User: A phenylalanine, the first of an adjacent pair in a loop, marks the site I'm studying on an SMI1/KNR4 family protein from Flavobacteriaceae.

The target is: MFKNIDNSISGVSSKQIIKLKEIIDGKLPSDYIEYLKQYGFVSLKGRDVFGLGNEKFFNALKKTKELQDNFGLKKNFVVLEDVGTESMYLVLNTINGSVYEWTPSGNVKKIYESFKDYVENDF

The starting minibinder, 84 residues long, is: MKYELLKKERKEGADIYQIRIGNYAFKVFVIEDEEGFSFQIVASKVDENGELTGIRPFLAYVPKTKTQDEIVEEVVRELLKEVQ

In silico complex, binder last:
């Protein structure tokens, strides 16, 4: 999936995957589940992709829930990346599997058809 | 061996260090927990574009009484094992 990574942290917590599924509508796409299981977390090309490899840092469950509770993120999204400007995030749509730009104002814009496309184009 | 601290920032639950040792650069995530600090190394080499690549996770505990300099020294000690 990520071409220039020698190895990843071991596995993802099965508990974390279950908990993430419990806070969203739809399903986690298979390419995203593969990412969570194989890598757990990735930092590449100066960008940090949220995951479930560690509960204490860059945790997708924690950040997704935070944005749901406090900033109006709908339940059909999972956080992928903090863009760092204008409170913009890249998010994964759990209904169609596509990647979107999202802001707390509710603006969304599809930028990739899948998590795999996001990885292949940006990393 | 000498090292160079290129950058430090705090983001998303970790202190993040960029450290150069010889021809290698590393991005290290230091995570505080209840008993001390642990760290994970995410990148171990610099590619042709100057970008950090790879993930090399470590788990080590450093007592919370350690200073930031002492944490960095522990991280460098572990990184030296990787470049040899």
């Amino acid at each position: 999936m990520f071409k220039n990574i020698d190895n990843s942290i071991s596995g993802v917590s099965s508990k974390q995957i279950i908990k993430l599924k419990e806070i969203i509508d739809g399903k986690l796409p298979s390419d995203y589940i593969e990412y969570l299981k194989q890598y757990g977390f990735v930092s590449l090309k100066g960008r940090d992709v949220f995951g479930l490899g560690n509960e204490k840092f860059f945790n997708a469950l924690k950040k997704t829930k935070e944005l749901q509770d406090n900033f109006g993120l709908k339940k059909n999204f999972v956080v992928l990346e903090d863009v760092g400007t204008e409170s913009m995030y890249l998010v994964l749509n759990t209904i169609n599997g596509s990647v979107y730009e999202w802001t707390p104002s509710g603006n969304v814009k599809k930028i990739y058809e899948s998590f795999k496309d996001y990885v292949e184009n940006d990393f | 061996m000498k090292y160079e601290l290129l950058k430090k920032e705090r983001k998303e639950g970790a202190d993040i260090y960029q450290i150069r040792i010889g021809n290698y650069a590393f991005k290290v995530f230091v995570i505080e927990d209840e008993e001390g600090f642990s760290f994970q190394i995410v990148a171990s080499k610099v590619d042709e574009n100057g970008e950090l690549t790879g993930i090399r996770p470590f788990l080590a505990y450093v007592p919370k009484t350690k200073t930031q300099d002492e944490i960095v020294e522990e991280v460098v000690r572990e990184l030296l094992k990787e470049v040899q």

How do they meet?

Model: That phenylalanine is target F57. The binder lays its strands across it and across target F58, F41 and I9. All structures and binding effects here are computed predictions, not laboratory measurements. Each mutant is compared with the reference, meaning the best design so far.

User: Is the Q40→M + P57→Q mutant a stronger binder?

Model: Yes, it is predicted to be stronger, and it becomes the reference. On strand 4, binder M40 keeps the glutamine's contacts with target I9 and F57 and adds F41, plausibly suiting this greasy patch better. On strand 5, binder P57 only rests against target S8 and I9, whereas Q57 hydrogen-bonds to target N7, S8 and the F41 backbone. Unlike proline, glutamine has a backbone NH and a polar side chain. The mutations come together, so neither earns the credit alone.

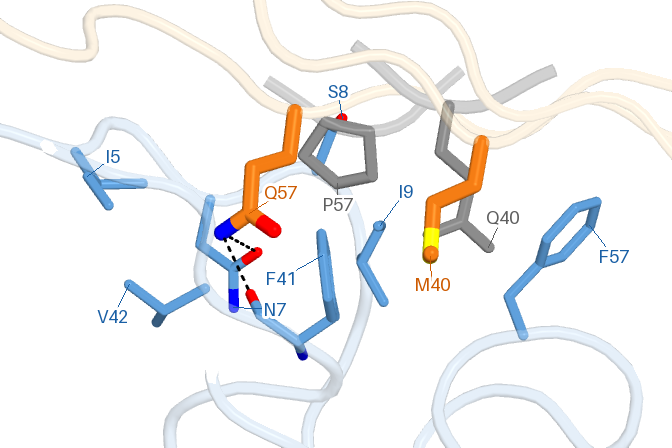
Q40→M + P57→Q near target I9, F41 and F57, with the old binder laid onto the new pose, old side chains gray, new ones orange and target residues blue. In every panel, a dashed line is a polar contact in that particular model; the text goes by what most predictions agree on, which may be fewer bonds.

User: I'm deciding whether to order E12→D. Does it bind better or worse than the reference?

Model: Far worse; predicted binding drops sharply. From its loop, binder E12 lies against target F50 and F58, forms a salt bridge with K63 and hydrogen-bonds to Y89. The mutant has no reliable pose. Aspartate keeps the charge but is a carbon shorter, so reach probably matters.

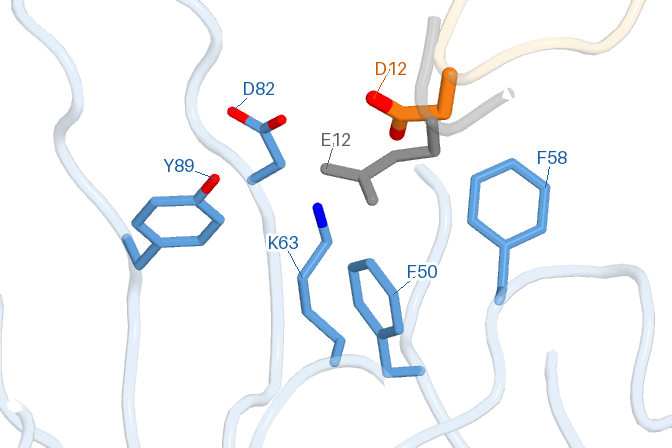
E12→D with target F50, F58, K63, D82 and Y89.

User: Does V42→F disrupt the binder's association with the target?

Model: Yes, modelled association is weakened. Binder V42, on strand 4, touches target S43. Phenylalanine also reaches target F41, and binder K11 and K27 gain polar contacts. Those gains don't explain the decline, though the ring may be too bulky here.

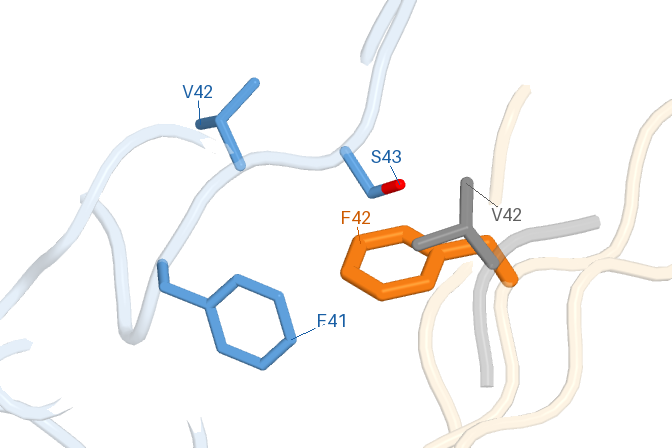
Binder V42→F beside target F41, V42 and S43.

User: Would F39→H leave the binder binding any differently from the reference?

Model: Yes, far more weakly in the prediction. Binder F39, on strand 4, only grazes target F57, yet the mutant cannot be placed with confidence. So slight a contact doesn't explain this. Perhaps the phenylalanine supports the binder's own fold in a way the more polar histidine cannot.

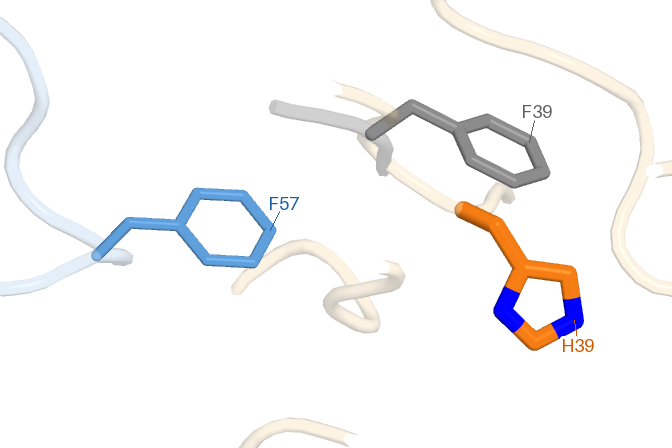
F39→H near target F57, with the mutant laid onto the earlier design's pose.

User: What's your verdict on L59→A: a help, a hindrance, or neither?

Model: Neither, really; expected binding is about the same, and the reference stays. Binder L59, on strand 5, leans on target I9, while alanine makes no lasting contact. Elsewhere, binder K27 gains a hydrogen bond to target S43, and binder M40 reaches target N54. The leucine's contact appears dispensable.

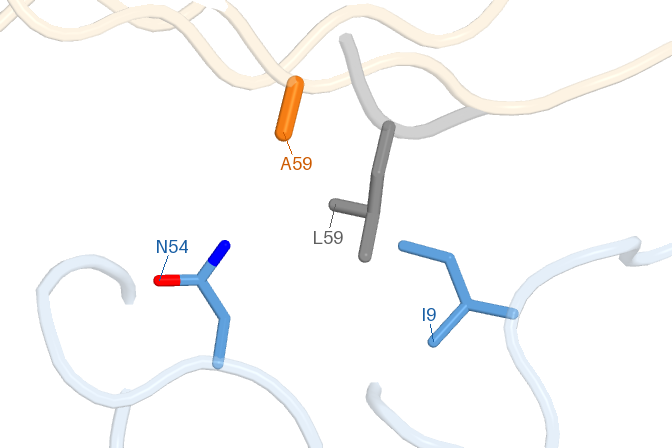
L59→A with target I9 and N54.

User: Is the effect of L59→R on affinity positive, negative, or null?

Model: Negative, as computed. Arginine still touches target I9 and adds a hydrogen bond to the target G53 backbone. However, binder K11 and E12 lose their hydrogen bonds to target D82 and Y89, and binder A14 leaves target F57. Since alanine is tolerated, the likely trouble is a long, charged side chain shifting the fit elsewhere.

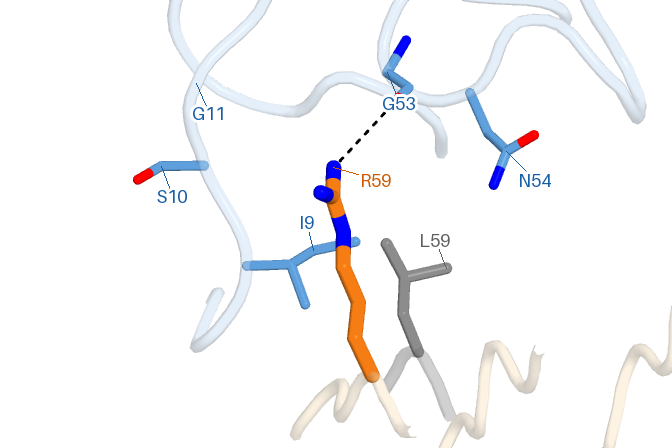
L59→R near target I9, G53 and N54.

User: Is the F29→T mutant a stronger binder?

Model: No, it is predicted to be much weaker. Binder F29, on strand 3, nestles among target F41, D48, F57 and F58. With threonine, no dependable pose emerges. A small polar side chain probably cannot fill the space between those aromatic rings.

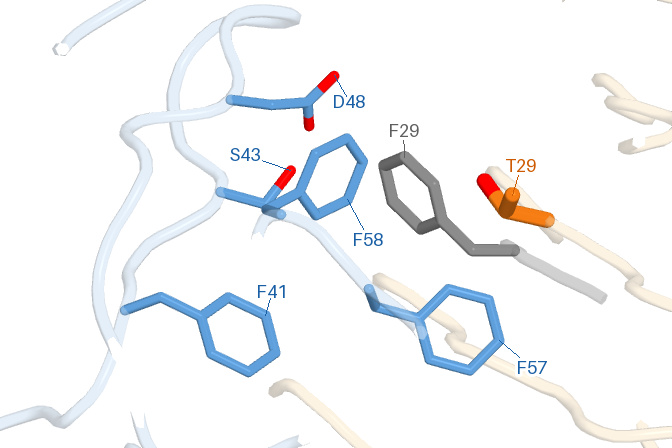
F29→T among target F41, S43, D48, F57 and F58.

User: If I order G54→N, should I expect better or worse binding?

Model: Better; predicted binding improves, and this mutant becomes the reference. Binder G54, on strand 5, only brushes target N4, I5 and L44. The asparagine makes a backbone-to-backbone hydrogen bond with target N4 and also bonds to D6, which may secure the strand against the target's N-terminal loop. Meanwhile, binder K27 gains a bond to target S43, and binder Q57 loses one to target S8.

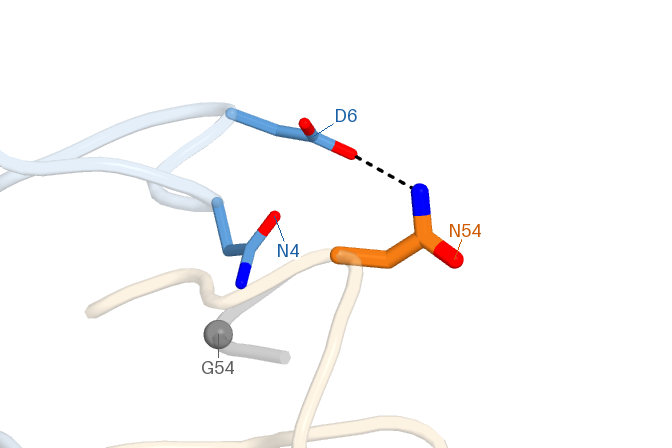
G54→N with target N4 and D6, the old binder laid onto the new pose.

User: Does F29→E disrupt association?

Model: Yes, severely, according to the prediction. The ring that meets target F41, F57 and F58 is gone, and the mutant has no trustworthy placement. Repulsion from target D48 may contribute, but neutral threonine also fares badly, so losing the ring is the simpler explanation.

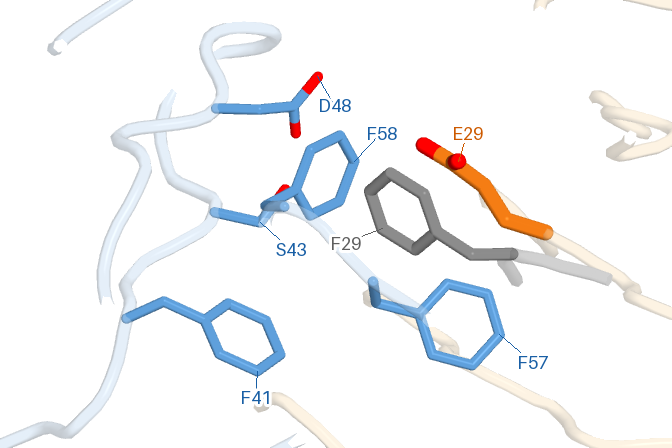
F29→E among target F41, S43, D48, F57 and F58.

User: Would E12→D + V42→E bind any differently from the reference?

Model: Yes, it is expected to bind far more weakly. In the reference, binder E12 engages target K63 and Y89, while binder V42 skims target F41 and S43. The mutant's pose is too uncertain to read contacts from. E12→D is very damaging alone, so the effect of V42→E remains unknown.

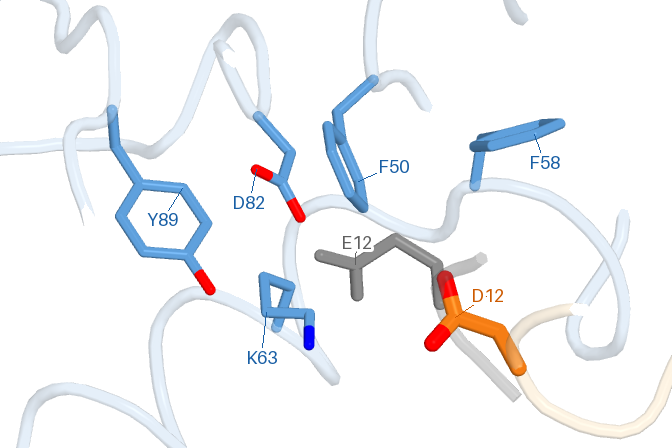
The E12→D mutation with target F50, F58, K63, D82 and Y89.

User: Is Q57→R a help, a hindrance, or neither?

Model: A large hindrance to predicted binding. Arginine keeps the contact with target I9 and the bond to the F41 backbone, and adds one to the Y39 backbone. It gives up the glutamine's backbone pairing with target N7 and its packing against S8 and F41. The longer, charged side chain may keep strand 5 from lying close to that loop.

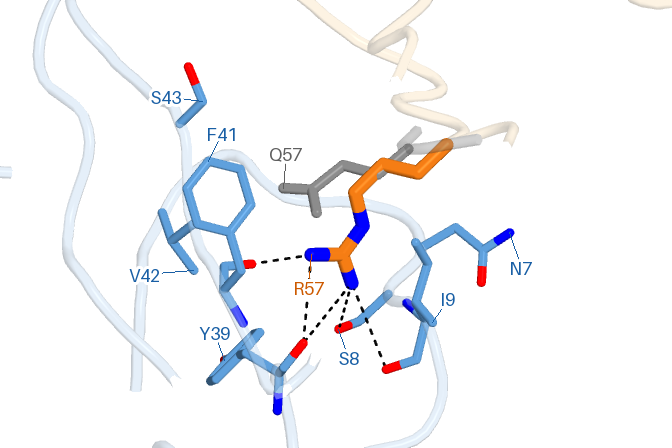
Q57→R near target N7, S8, I9, Y39 and F41.

User: Is the effect of K11→G positive, negative, or null?

Model: Strongly negative for computed affinity. Binder K11, on strand 1, rests against target D82 and hydrogen-bonds to its backbone. The glycine mutant finds no convincing pose. Besides removing the side chain, glycine may loosen the backbone that positions neighbouring binder E12.

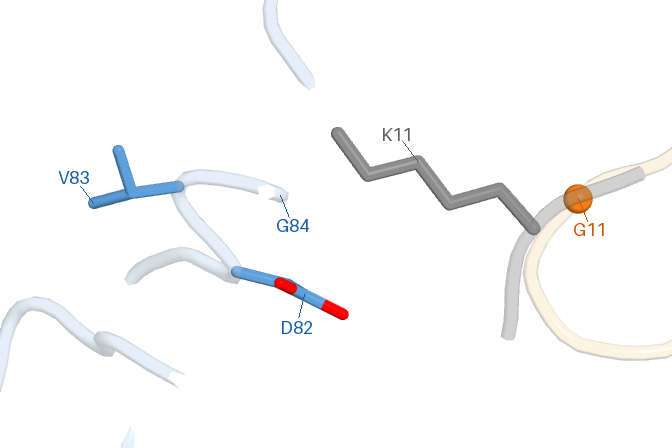
K11→G with target D82, V83 and G84.

User: Does K27→R make a stronger binder?

Model: Yes, stronger as modelled, and it is carried forward as the reference. On strand 3, both residues form a salt bridge with target D48 and a hydrogen bond with S43. Arginine also lies against target G46 and bonds to its backbone, probably because its broad guanidinium group can serve several partners at once. Binder K11 gains contact with target F58, while binder Q57 loses its bond to target F41.

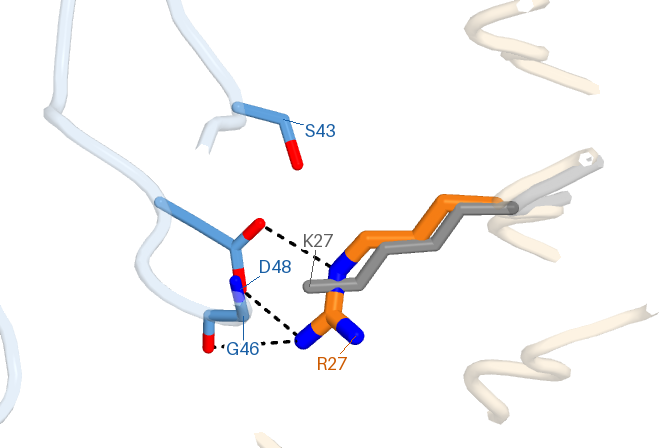
K27→R with target S43, G46 and D48.

User: I'm considering V42→F on this reference. Better or worse?

Model: Much worse; predicted binding drops steeply. The binder's valine hardly meets target F41 and S43, whereas phenylalanine presses on both and on the target's own V42. Binder R27 and N54 lose their hydrogen bonds to the backbones of target G46 and S43. The ring may act as a wedge, which would also fit its earlier decline.

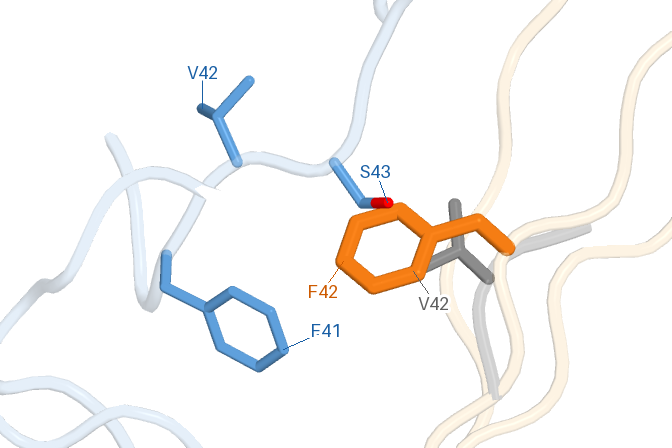
Binder V42→F with target F41, V42 and S43.

User: Does E12→D disrupt association in the current reference?

Model: Yes, computed association is badly disrupted. Aspartate retains the salt bridge with target K63 but loses the Y89 hydrogen bond and the packing against F50, F58 and D82. Binder K11 and F29 also lose contact with target F58 and F41, respectively, although binder D33 gains a salt bridge with target K56. Charge alone seems insufficient without glutamate's length.

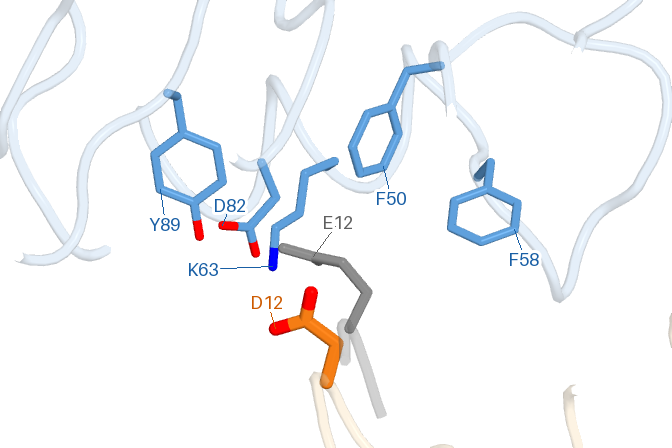
E12→D beside target F50, F58, K63, D82 and Y89.

User: Would M40→A change how the binder binds?

Model: Yes, it is predicted to bind more weakly. Binder M40 spans target F41, N54 and F57, while alanine reaches only F57. This suggests that a long nonpolar side chain is useful here, though it doesn't separate the effects of the original paired mutations.

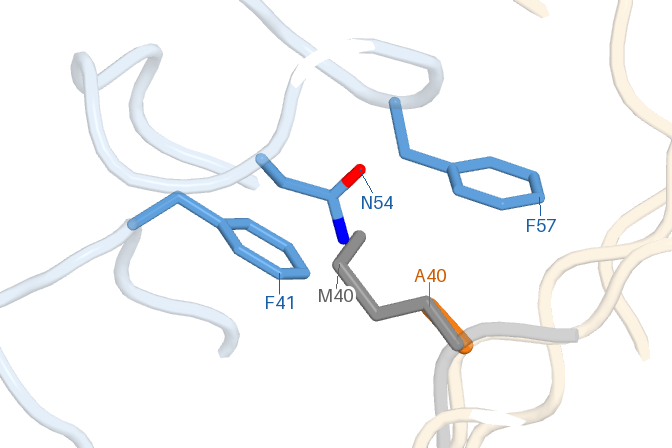
M40→A with target F41, N54 and F57.

User: Which design comes out best overall?

Model: The one carrying K27→R + Q40→M + G54→N + P57→Q. It is predicted to bind far better than the start, with a confidently modelled interface.

Its sequence is: MKYELLKKERKEGADIYQIRIGNYAFRVFVIEDEEGFSFMIVASKVDENGELTNIRQFLAYVPKTKTQDEIVEEVVRELLKEVQ

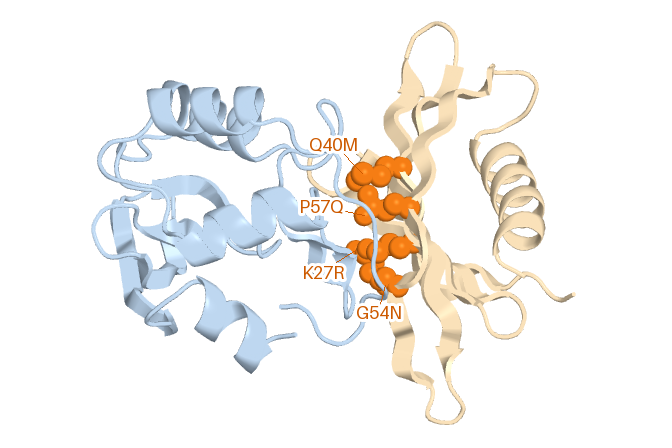
The whole final complex, with the target pale blue, the binder pale orange and the side chains that differ from the start as orange spheres.

User: What does this target want from a binder?

Model: The predictions favor a nonpolar centre, with an aromatic ring at binder position 29 among target F41, F57 and F58, and methionine at 40 alongside. Around it they favor polar side chains with enough reach: binder E12 for target K63 and Y89, binder K11 for target D82, and binder R27 for target S43, G46 and D48.

On strand 5, they favor asparagine at 54, which pairs with target N4 and D6. Glutamine at 57 is preferred to arginine, although it is not among the final design's main contacts. Binder F39 is worth keeping despite its slight contact, while position 59 tolerates alanine.

The changes to avoid, by these predictions, are shortening binder residues 11, 12 or 40, replacing the ring at 29 with a polar or charged group, putting histidine at 39 or a bulky ring at 42, and placing arginine at 57 or 59.